The target is a PTS sugar transporter subunit IIA from Lacrimispora, part of a bacterial system that passes phosphate to sugars as they enter the cell. The binder is a 77-residue minibinder. Everything said here about structure and binding is calculated, and none of it has been measured.

The site poses a mixed chemical problem. One stretch of target helix offers greasy side chains, V78, M79 and M82, beside the polar Y74 and N75 and the positively charged K81 and K83. Just past it, a loop presents P85 and Q86. A binder has to cover the greasy part, answer the lysine charge and deal with exposed polar backbone.

The starting design does this with two helices and the loop between them. On helix 1, D24 and E27 form salt bridges with target K83, M28 lies against K83, N31 hydrogen-bonds to the K83 backbone, and Y35 meets Q86. In the loop, I36 covers P85. On helix 2, Y45, F49, L52 and V56 line the greasy face.

Target sequence: MTGFLITGHGNFASGIISAVGLVAGRTNRLVGVDFLESYNTDDLEEKLLNALEELQKDYEEILILSDLTGGSPYNQSVMIKMKNPQLNIEVISGCNFPMVIAGIFEGEGMTLKELTHSMILKGRESINCFVPAPFVKTTNNEREDGI

Starting design: SENLSEEELEEARNKQMREDSRSDFREMRENAKKYIKDPEEAKEYILEFIELLANVYSGYNKEALEEVLEELRKEVQ

Predicted starting complex, target first:
């Protein structure tokens, strides 16, 4: 079973966790680290390491979900992953709410890499722009003989 | 005066970036060697980390950054 660490700028992590609590209920599988305006990158790293330590008490596999590729939450997460090759950590950027929901309800019978791929796909598939149906006249197509 | 010039602030920023890069590299190299059994895999993993540092510090002075990255690459070779 996979533990999840959400991290992002401002209240990104706490905001998504609040929404998860409303839609799916509270879970110990999901922790957050907000990158607040007052933090430097050392503060952020410390908070990330503390959150990972807590998750690792119950979860051997950790999936870190960050808001923005190249932002400090993402960069610090990938640095932590790379500095700890013994740990089973994956990092996803571009996290959205549907991605998190997919991760919480999926993963049974999946490897961490399979879950990572599935969550990325579900996150992408959730992004849609409303397109009205085209206006179509149908009365002149009622009967057609032949091919 | 007690305030640093803009040039002195830039040099201090670059110095800190170089020190942080060396510290992160040292920690990462130690762990890679400890946990990755195949020496060639460990070497490739360490080189990949150096490329990550290039992305992490891409907002810094390019010459200062390349100097420290080249230093680190030589330590892997």
């Amino acid at each position: 079973m996979t533990g999840f660490l959400i991290t992002g700028h401002g209240n990104f992590a706490s905001g998504i966790i609040s929404a998860v609590g409303l839609v799916a209920g509270r879970t110990n599988r999901l922790v957050g680290v907000d990158f607040l305006e007052s933090y430097n990158t050392d503060d952020l790293e410390e908070k990330l390491l503390n959150a990972l330590e807590e998750l690792q008490k119950d979860y051997e596999e950790i999936l870190i979900l960050s808001d923005l590729t190249g932002g400090s939450p993402y960069n610090q997460s990938v640095m932590i992953k790379m500095k700890n090759p013994q740990l089973n950590i994956e990092v996803i950027s571009g996290c959205n709410f549907p991605m998190v929901i997919a991760g919480i309800f999926e993963g049974e019978g999946m490897t961490l890499k399979e879950l990572t791929h599935s969550m990325i796909l579900k996150g992408r598939e959730s992004i849609n722009c409303f397109v009205p149906a085209p206006f179509v006249k149908t009365t002149n197509n009622e009967r057609e003989d032949g091919i | 005066s007690e305030n640093l010039s803009e040039e002195e602030l830039e040099e201090a920023r670059n110095k800190q970036m170089r020190e942080d890069s060396r510290s992160d590299f040292r920690e990462m190299r130690e762990n890679a060697k400890k946990y990755i059994k195949d020496p060639e895999e460990a070497k490739e993993y360490i080189l990949e980390f150096i490329e990550l540092l290039a992305n992490v510090y891409s907002g810094y002075n390019k010459e200062a950054l390349e100097e420290v990255l080249e230093e680190l690459r030589k330590e892997v070779q």

## Step 1: Y45I

Problem: Binder Y45, on helix 2, hydrogen-bonds to the backbone of target M82 and lies against M82 and P85. The mutation Y45I swaps this aromatic, polar-tipped side chain for a smaller, purely greasy one. Can isoleucine do the same job?

Solution: Predicted affinity decreases, and the working design stays as it was. I45 keeps only a marginal contact with M82 and none with P85, although binder M28 now reaches M82. The likely reason is that isoleucine lacks both the hydroxyl and the size of tyrosine.

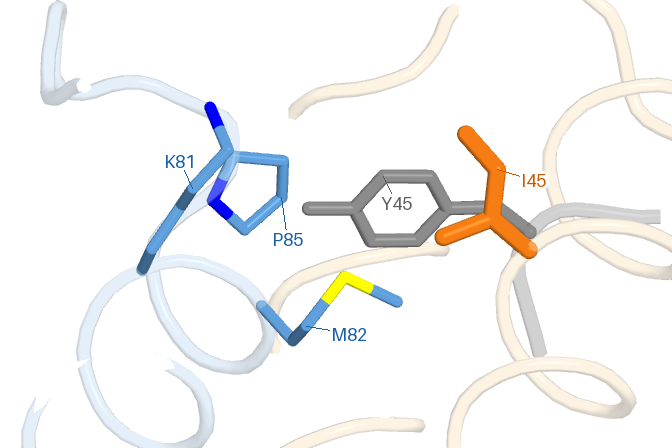
Close-up of Y45I, with the old side chain in gray, the new one in orange and target residues K81, M82 and P85 in blue. Here and below, any dashes link polar atoms that lie close in one sampled model; the discussion ignores those that don't recur across predictions.

## Step 2: L4Y

Problem: Binder L4 sits in a loop near the start of the chain and has no lasting contact with the target. What does L4Y, a larger aromatic side chain, change from there?

Solution: There is little to separate the two designs, as predicted affinity stays about level. The working design is kept. Y4 finds no lasting target contact either, which fits a position too remote to matter directly.

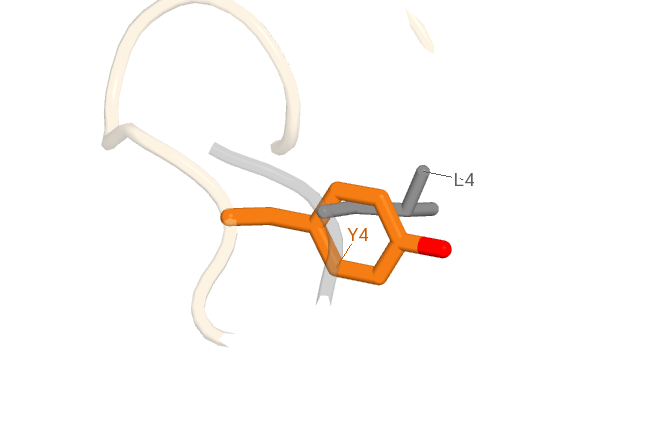
Close-up of L4Y, where no target residue is close enough to be drawn.

## Step 3: Y35H

Problem: Near the end of helix 1, binder Y35 rests against target Q86. Y35H replaces it with histidine, a smaller and more polar ring. Does the contact need tyrosine in particular?

Solution: Predicted affinity hardly moves, so Y35 remains in the working design. H35 still rests against Q86. A flat ring of either kind seems able to serve this polar neighbor.

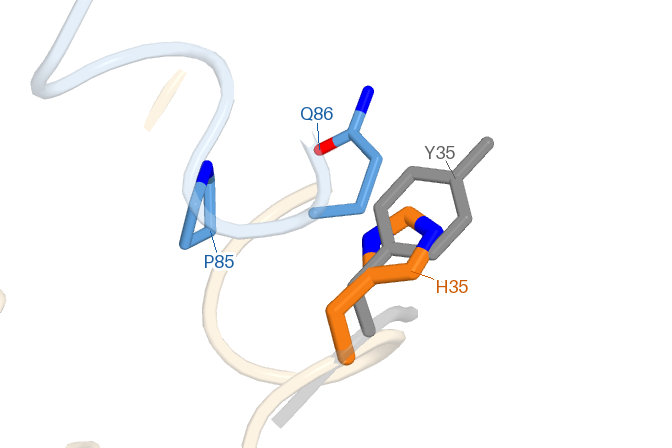
Close-up of Y35H with target residues P85 and Q86.

## Step 4: N31L

Problem: Binder N31, in the middle of the helix 1 contact surface, hydrogen-bonds to the backbone of target K83. N31L puts a greasy side chain of similar size there. What is a polar contact worth against a greasy one?

Solution: Predicted affinity decreases sharply, and N31 stays. L31 lies against K83 without the hydrogen bond. M28 gains M82, but D24 loses its packing against M79, I36 loses P85 and L52 loses M82. The missing hydrogen bond may be part of the cost, though the contacts do not show why the drop is so large.

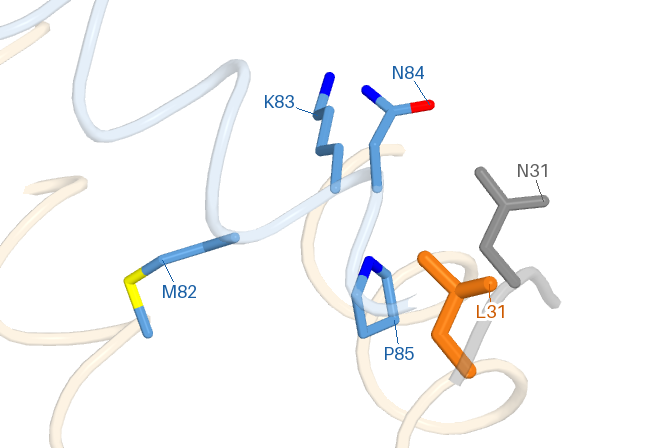
Close-up of N31L with target residues M82, K83, N84 and P85.

## Step 5: Y45K

Problem: Return to binder Y45, with its hydrogen bond to the M82 backbone and its packing against target M82 and P85. Y45K brings in a long, flexible, positively charged side chain. How does a charge fare here?

Solution: A sharp decrease in predicted affinity follows, and the working design does not change. The model settles on no reliable binding pose, so there are no new contacts to read. A plausible cause is a positive charge placed among greasy neighbors and close to the target's own lysines.

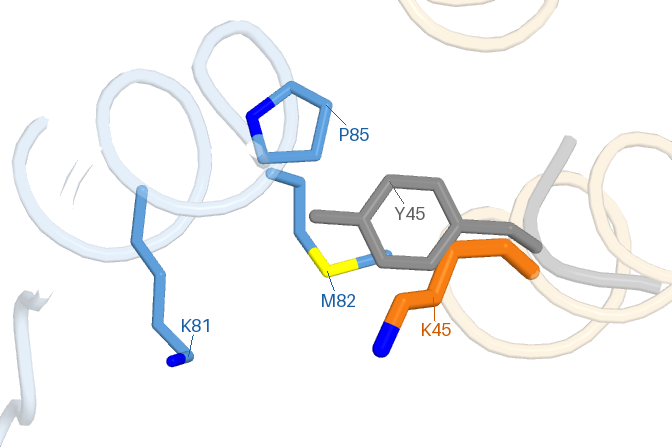
Close-up of Y45K, laid onto the earlier design's pose, with target residues K81, M82 and P85.

## Step 6: E27R/L52P

Problem: Two mutations arrive together. Binder E27, on helix 1, packs against target K83 and forms a salt bridge with it; E27R reverses its charge. Binder L52, on helix 2, covers target V78, M79 and M82; L52P puts a proline within that helix. What becomes of the interface?

Solution: Predicted affinity decreases sharply, and neither mutation is kept. No dependable pose emerges, so the new contacts are unknown. Arginine would face a lysine of like charge, and proline fits poorly inside a helix; either could be responsible, and the pair cannot be untangled.

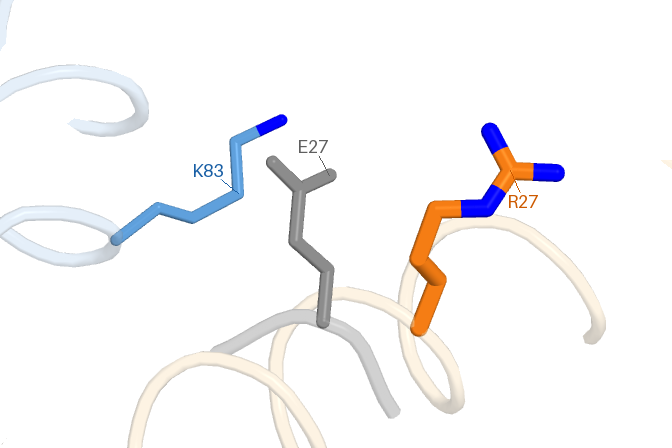
Close-up of E27R, laid onto the earlier design's pose, with target residue K83.

## Step 7: N31I/E48D

Problem: Binder N31 is tested again, as N31I, which removes the side chain that hydrogen-bonds to the K83 backbone. Alongside it comes E48D on helix 2, a shortening of an acidic side chain that only grazes target M82. Does this greasy replacement behave like leucine?

Solution: Predicted affinity is about the same, and the working design stands. I31 lies against K83 and P85, while D48 still only grazes M82. M28 gains M82, but D24 loses M79, and both I36 and Y45 lose P85. Contact with P85 may help offset the lost hydrogen bond, though E48D could also play a part. The hydrogen bond alone therefore cannot explain the N31L result.

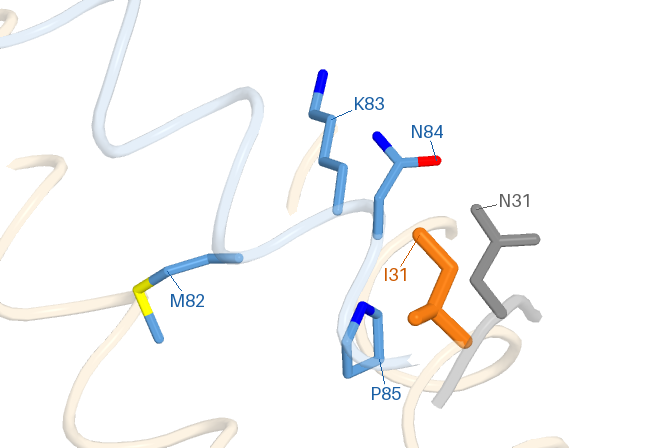
Close-up of N31I with target residues M82, K83, N84 and P85.

## Step 8: D24Y/E27A

Problem: Binder D24 and E27 both form salt bridges with target K83; D24 also packs against M79, and E27 against K83. D24Y and E27A remove both acids at once. Can the interface manage without them?

Solution: Predicted affinity drops sharply, so both acids stay in the working design. The model gives no trustworthy pose for the variant. The likeliest reading is that K83 is left without a partner of opposite charge, but the two positions are not tested separately.

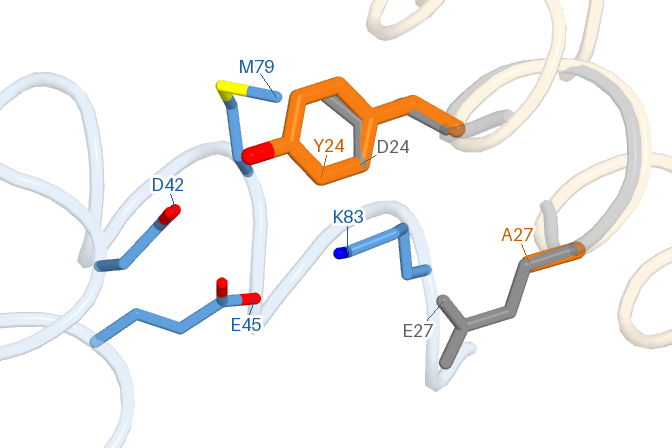
Close-up of D24Y and E27A, laid onto the earlier design's pose, with target residues D42, E45, M79 and K83.

## Step 9: E27K/M28I

Problem: E27K turns the acid that pairs with target K83 into a base. Its neighbor M28, which lies against K83, becomes a branched, greasy residue through M28I. What does the pair do to the K83 side of the interface?

Solution: Predicted affinity decreases, and the mutations are dropped. K27 has no lasting target contact, I28 shifts to M82, and I36 loses P85. Repulsion between K27 and K83 is a likely contributor, but the effect of M28I is hidden within the pair.

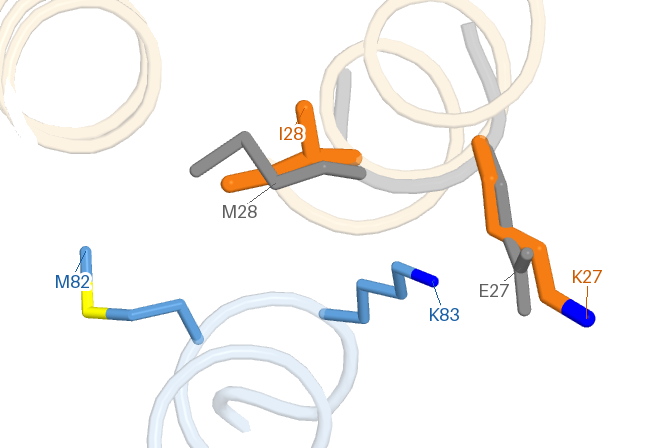
Close-up of M28I and E27K with target residues M82 and K83.

## Step 10: N31D

Problem: Binder N31 still holds its hydrogen bond to the K83 backbone. N31D keeps nearly the same size and shape but adds a negative charge, close to a target lysine. Does the charge help?

Solution: Predicted affinity decreases sharply, and N31 remains. D31 makes only slight contact with K83 and P85, the hydrogen bond is gone, and I36 loses P85. The neutral amide appears to suit this spot better than an acid, even with K83 nearby.

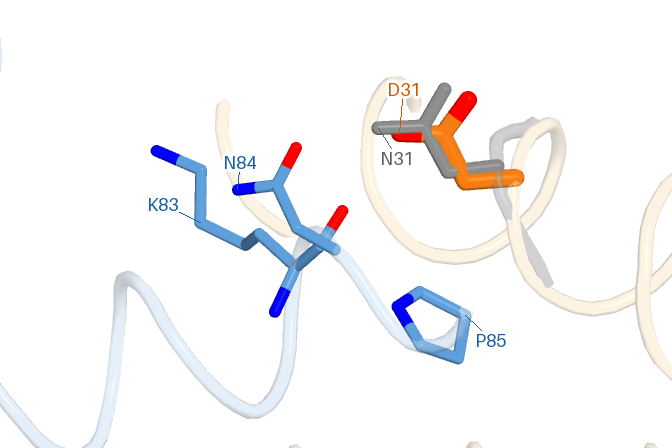
Close-up of N31D with target residues K83, N84 and P85.

## Step 11: M28V

Problem: Binder M28 sits on helix 1 with its long, flexible side chain against target K83. M28V makes it shorter and branched while keeping it greasy. Is reach or compactness better here?

Solution: Predicted affinity increases, and M28V is carried into the working design. V28 still lies against K83, while F49 gives up its contact with that residue. The contact list does not account for the gain; a smaller, stiffer side chain may simply fit with less strain.

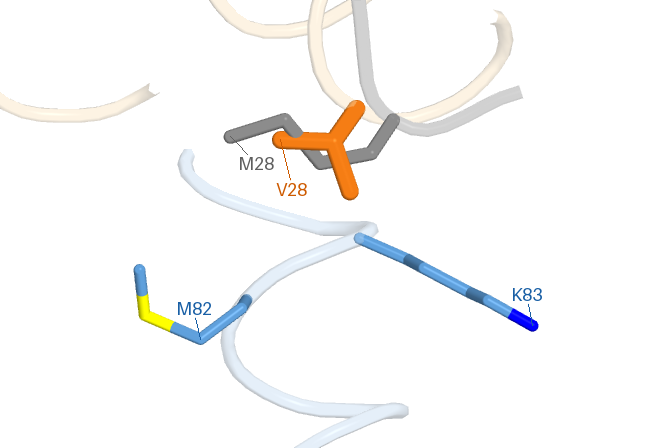
Close-up of M28V with target residues M82 and K83.

## Step 12: L52F/E63K

Problem: In the working design, binder L52 on helix 2 covers target V78 and M79. L52F enlarges it into an aromatic ring. E63K, on helix 3, reverses a charge at a position with no lasting target contact. What does the pair bring?

Solution: Predicted affinity increases again, and both mutations join the working design. F52 covers N75 as well as V78 and M79, K63 still has no lasting contact, and L53 loses M79. The broader greasy surface of phenylalanine is a likely source of the gain, but E63K is not tested alone and may contribute.

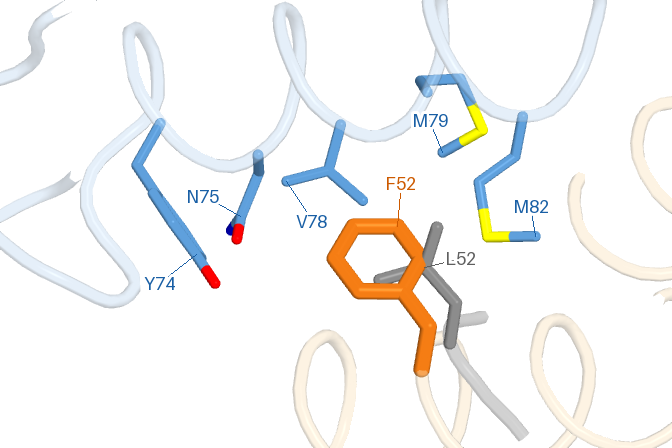
Close-up of L52F with target residues Y74, N75, V78, M79 and M82.

## Step 13: D24F/Y35N

Problem: Binder D24 packs against target M79 and K83 and forms a salt bridge with K83. Y35 rests against P85 and Q86. D24F trades the charge for an aromatic ring, while Y35N trades an aromatic ring for a small polar group. Where does that leave the interface?

Solution: Predicted affinity decreases sharply, and the working design is unchanged. F24 touches only M79, with the salt bridge lost, and N35 touches only Q86. Losing the charge pair with K83 is a reasonable suspect, as is losing the ring at 35; the pair does not say which matters more.

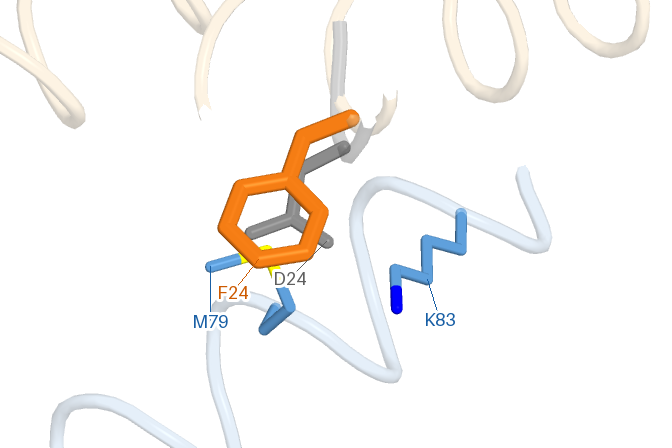
Close-up of D24F with target residues M79 and K83.

## Step 14: D24E/Y35L

Problem: The same two binder positions change more gently. D24E keeps the acid that pairs with target K83 but lengthens it. Y35L keeps a greasy side chain against P85 and Q86 but removes the ring. Are these close enough substitutes?

Solution: Predicted affinity decreases, so D24 and Y35 stay. E24 keeps M79 and the salt bridge, L35 keeps P85 and Q86, and N31 loses its packing against P85. With the main contacts largely intact, the loss of aromatic character at 35 is a tentative explanation; the longer acid could equally be at fault.

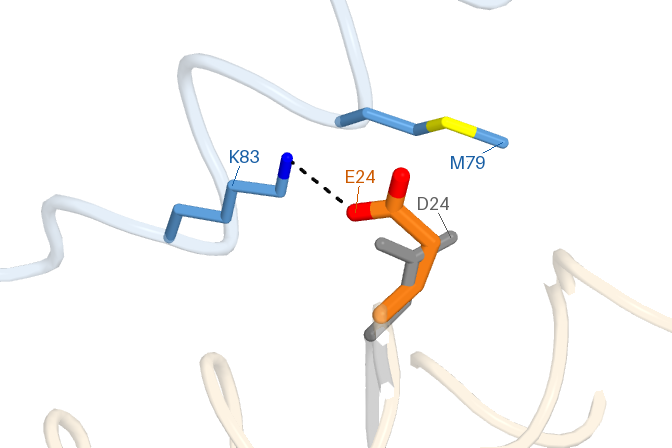
Close-up of D24E with target residues M79 and K83.

## Step 15: Y35W

Problem: Binder Y35 rests against target P85 and Q86. Y35W offers a larger aromatic surface at the same position. Does more ring bring more binding?

Solution: No real change appears in predicted affinity, and Y35 is retained. W35 rests against the same two residues. The extra surface seems to find nothing new to cover.

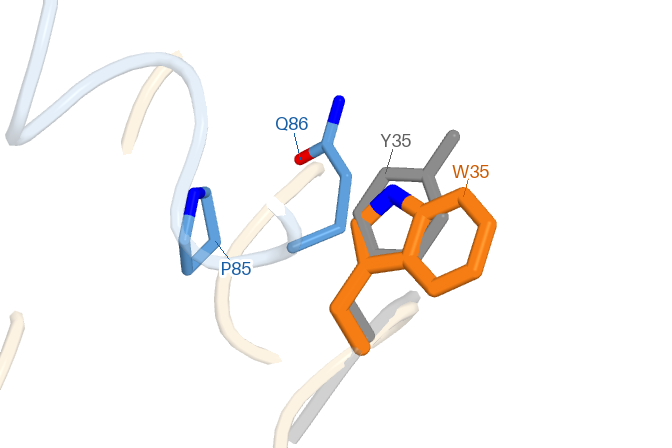
Close-up of Y35W with target residues P85 and Q86.

## Step 16: V28M/N31K

Problem: V28M undoes an earlier mutation, replacing a valine that lies against target M82 and K83. N31K replaces the asparagine that hydrogen-bonds to the K83 backbone and packs against P85 with a long, positively charged side chain. How does the interface respond?

Solution: Predicted affinity decreases sharply, and neither mutation is adopted. M28 touches K83 but not M82. K31 lies against K83 and P85 and gains a hydrogen bond to N84, L53 regains M79, and Y35 loses P85. Placing K31 beside the like-charged K83 is a probable cost, though the return to methionine may add to it.

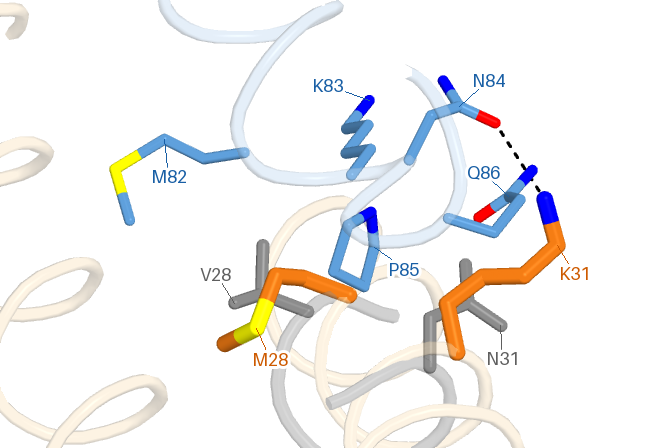
Close-up of N31K and V28M with target residues M82, K83, N84, P85 and Q86.

## Step 17: E75Q

Problem: Binder E75 lies near the end of helix 3, with no lasting target contact. E75Q removes its negative charge and keeps its size. Does the charge matter from there?

Solution: Predicted affinity is essentially unchanged, and E75 stays. Q75 has no lasting target contact either, so a neutral result is unsurprising.

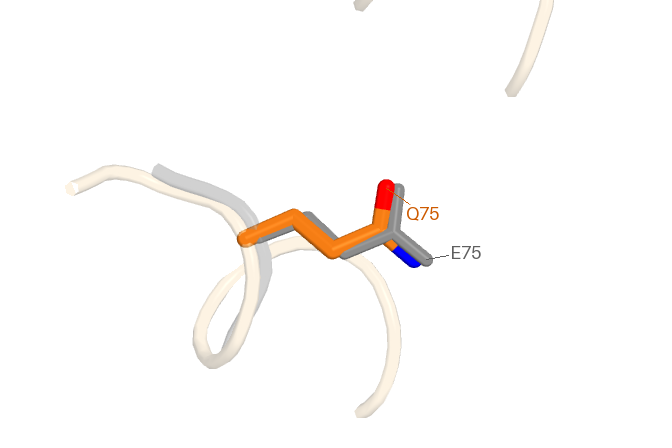
Close-up of E75Q, where no target residue is close enough to be drawn.

## Step 18: F49L

Problem: Binder F49, on helix 2, covers target M79 and M82. F49L keeps the side chain greasy but gives up the ring. Is an aromatic needed at this position?

Solution: The two versions come out about equal in predicted affinity, and the working design keeps F49. L49 covers the same two methionines. Greasy character seems to be enough here.

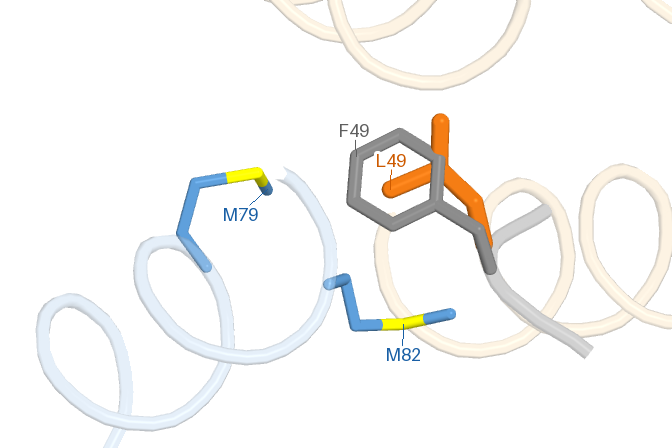
Close-up of F49L with target residues M79 and M82.

## Step 19: I36T

Problem: Binder I36 sits in the loop between the first two helices, against target P85. I36T keeps a branched side chain but makes it smaller and more polar. Can threonine hold the loop contact?

Solution: Predicted affinity decreases sharply, and I36 is kept. T36 has no lasting target contact; N31 also loses P85, and Y35 loses Q86. Threonine probably offers too little greasy surface to cover the proline.

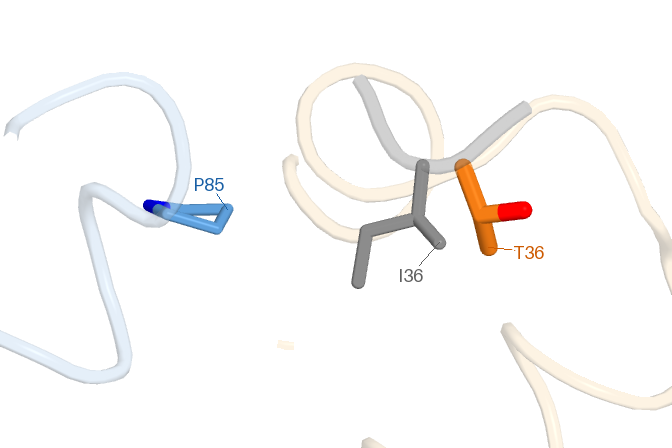
Close-up of I36T with target residue P85.

## The design that results

The best design overall is the start plus M28V, L52F and E63K. Its predicted affinity is far higher than that of the start, and its modelled interface is confident.

Final design: SENLSEEELEEARNKQMREDSRSDFREVRENAKKYIKDPEEAKEYILEFIEFLANVYSGYNKKALEEVLEELRKEVQ

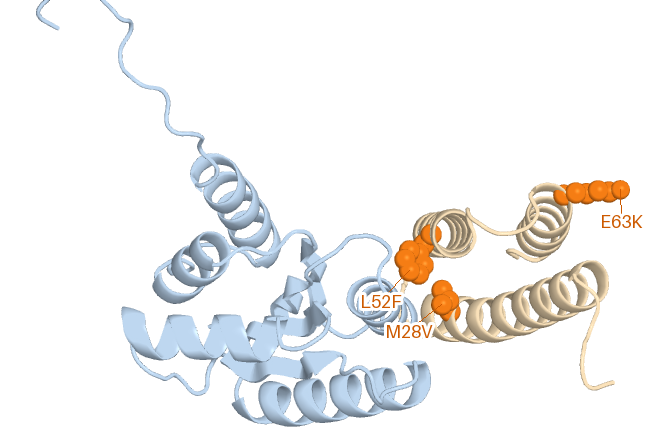
The whole final complex, with the target in pale blue, the binder in pale orange and the side chains that differ from the start as orange spheres.

## What this target wants from a binder

The predictions favor a greasy surface on helix 2 set against the target's V78, M79 and M82. Position 49 accepts either phenylalanine or leucine. Position 52 looks best with phenylalanine, although that gain came together with E63K. Position 45 favors tyrosine, which combines a ring with a hydrogen bond to the target backbone; isoleucine is weaker and lysine much weaker.

Around target K83, the predictions favor keeping acids at 24 and 27. Every change there lowers predicted affinity, but each came with a second mutation, so the evidence is suggestive only. Position 28 favors compact valine over methionine. At 31, asparagine is the safest choice: leucine and aspartate cost a great deal, lysine does too in a pair, and isoleucine holds level alongside E48D.

Near P85 and Q86, position 36 needs a greasy side chain such as isoleucine. Position 35 accepts tyrosine, histidine or tryptophan, while the versions without a ring fare worse in pairs. The things to avoid are added positive charge near the target's lysines, polar replacements over P85 and proline within a contact helix. That last warning rests on one paired test. Positions 4 and 75, far from the target, offer little either way.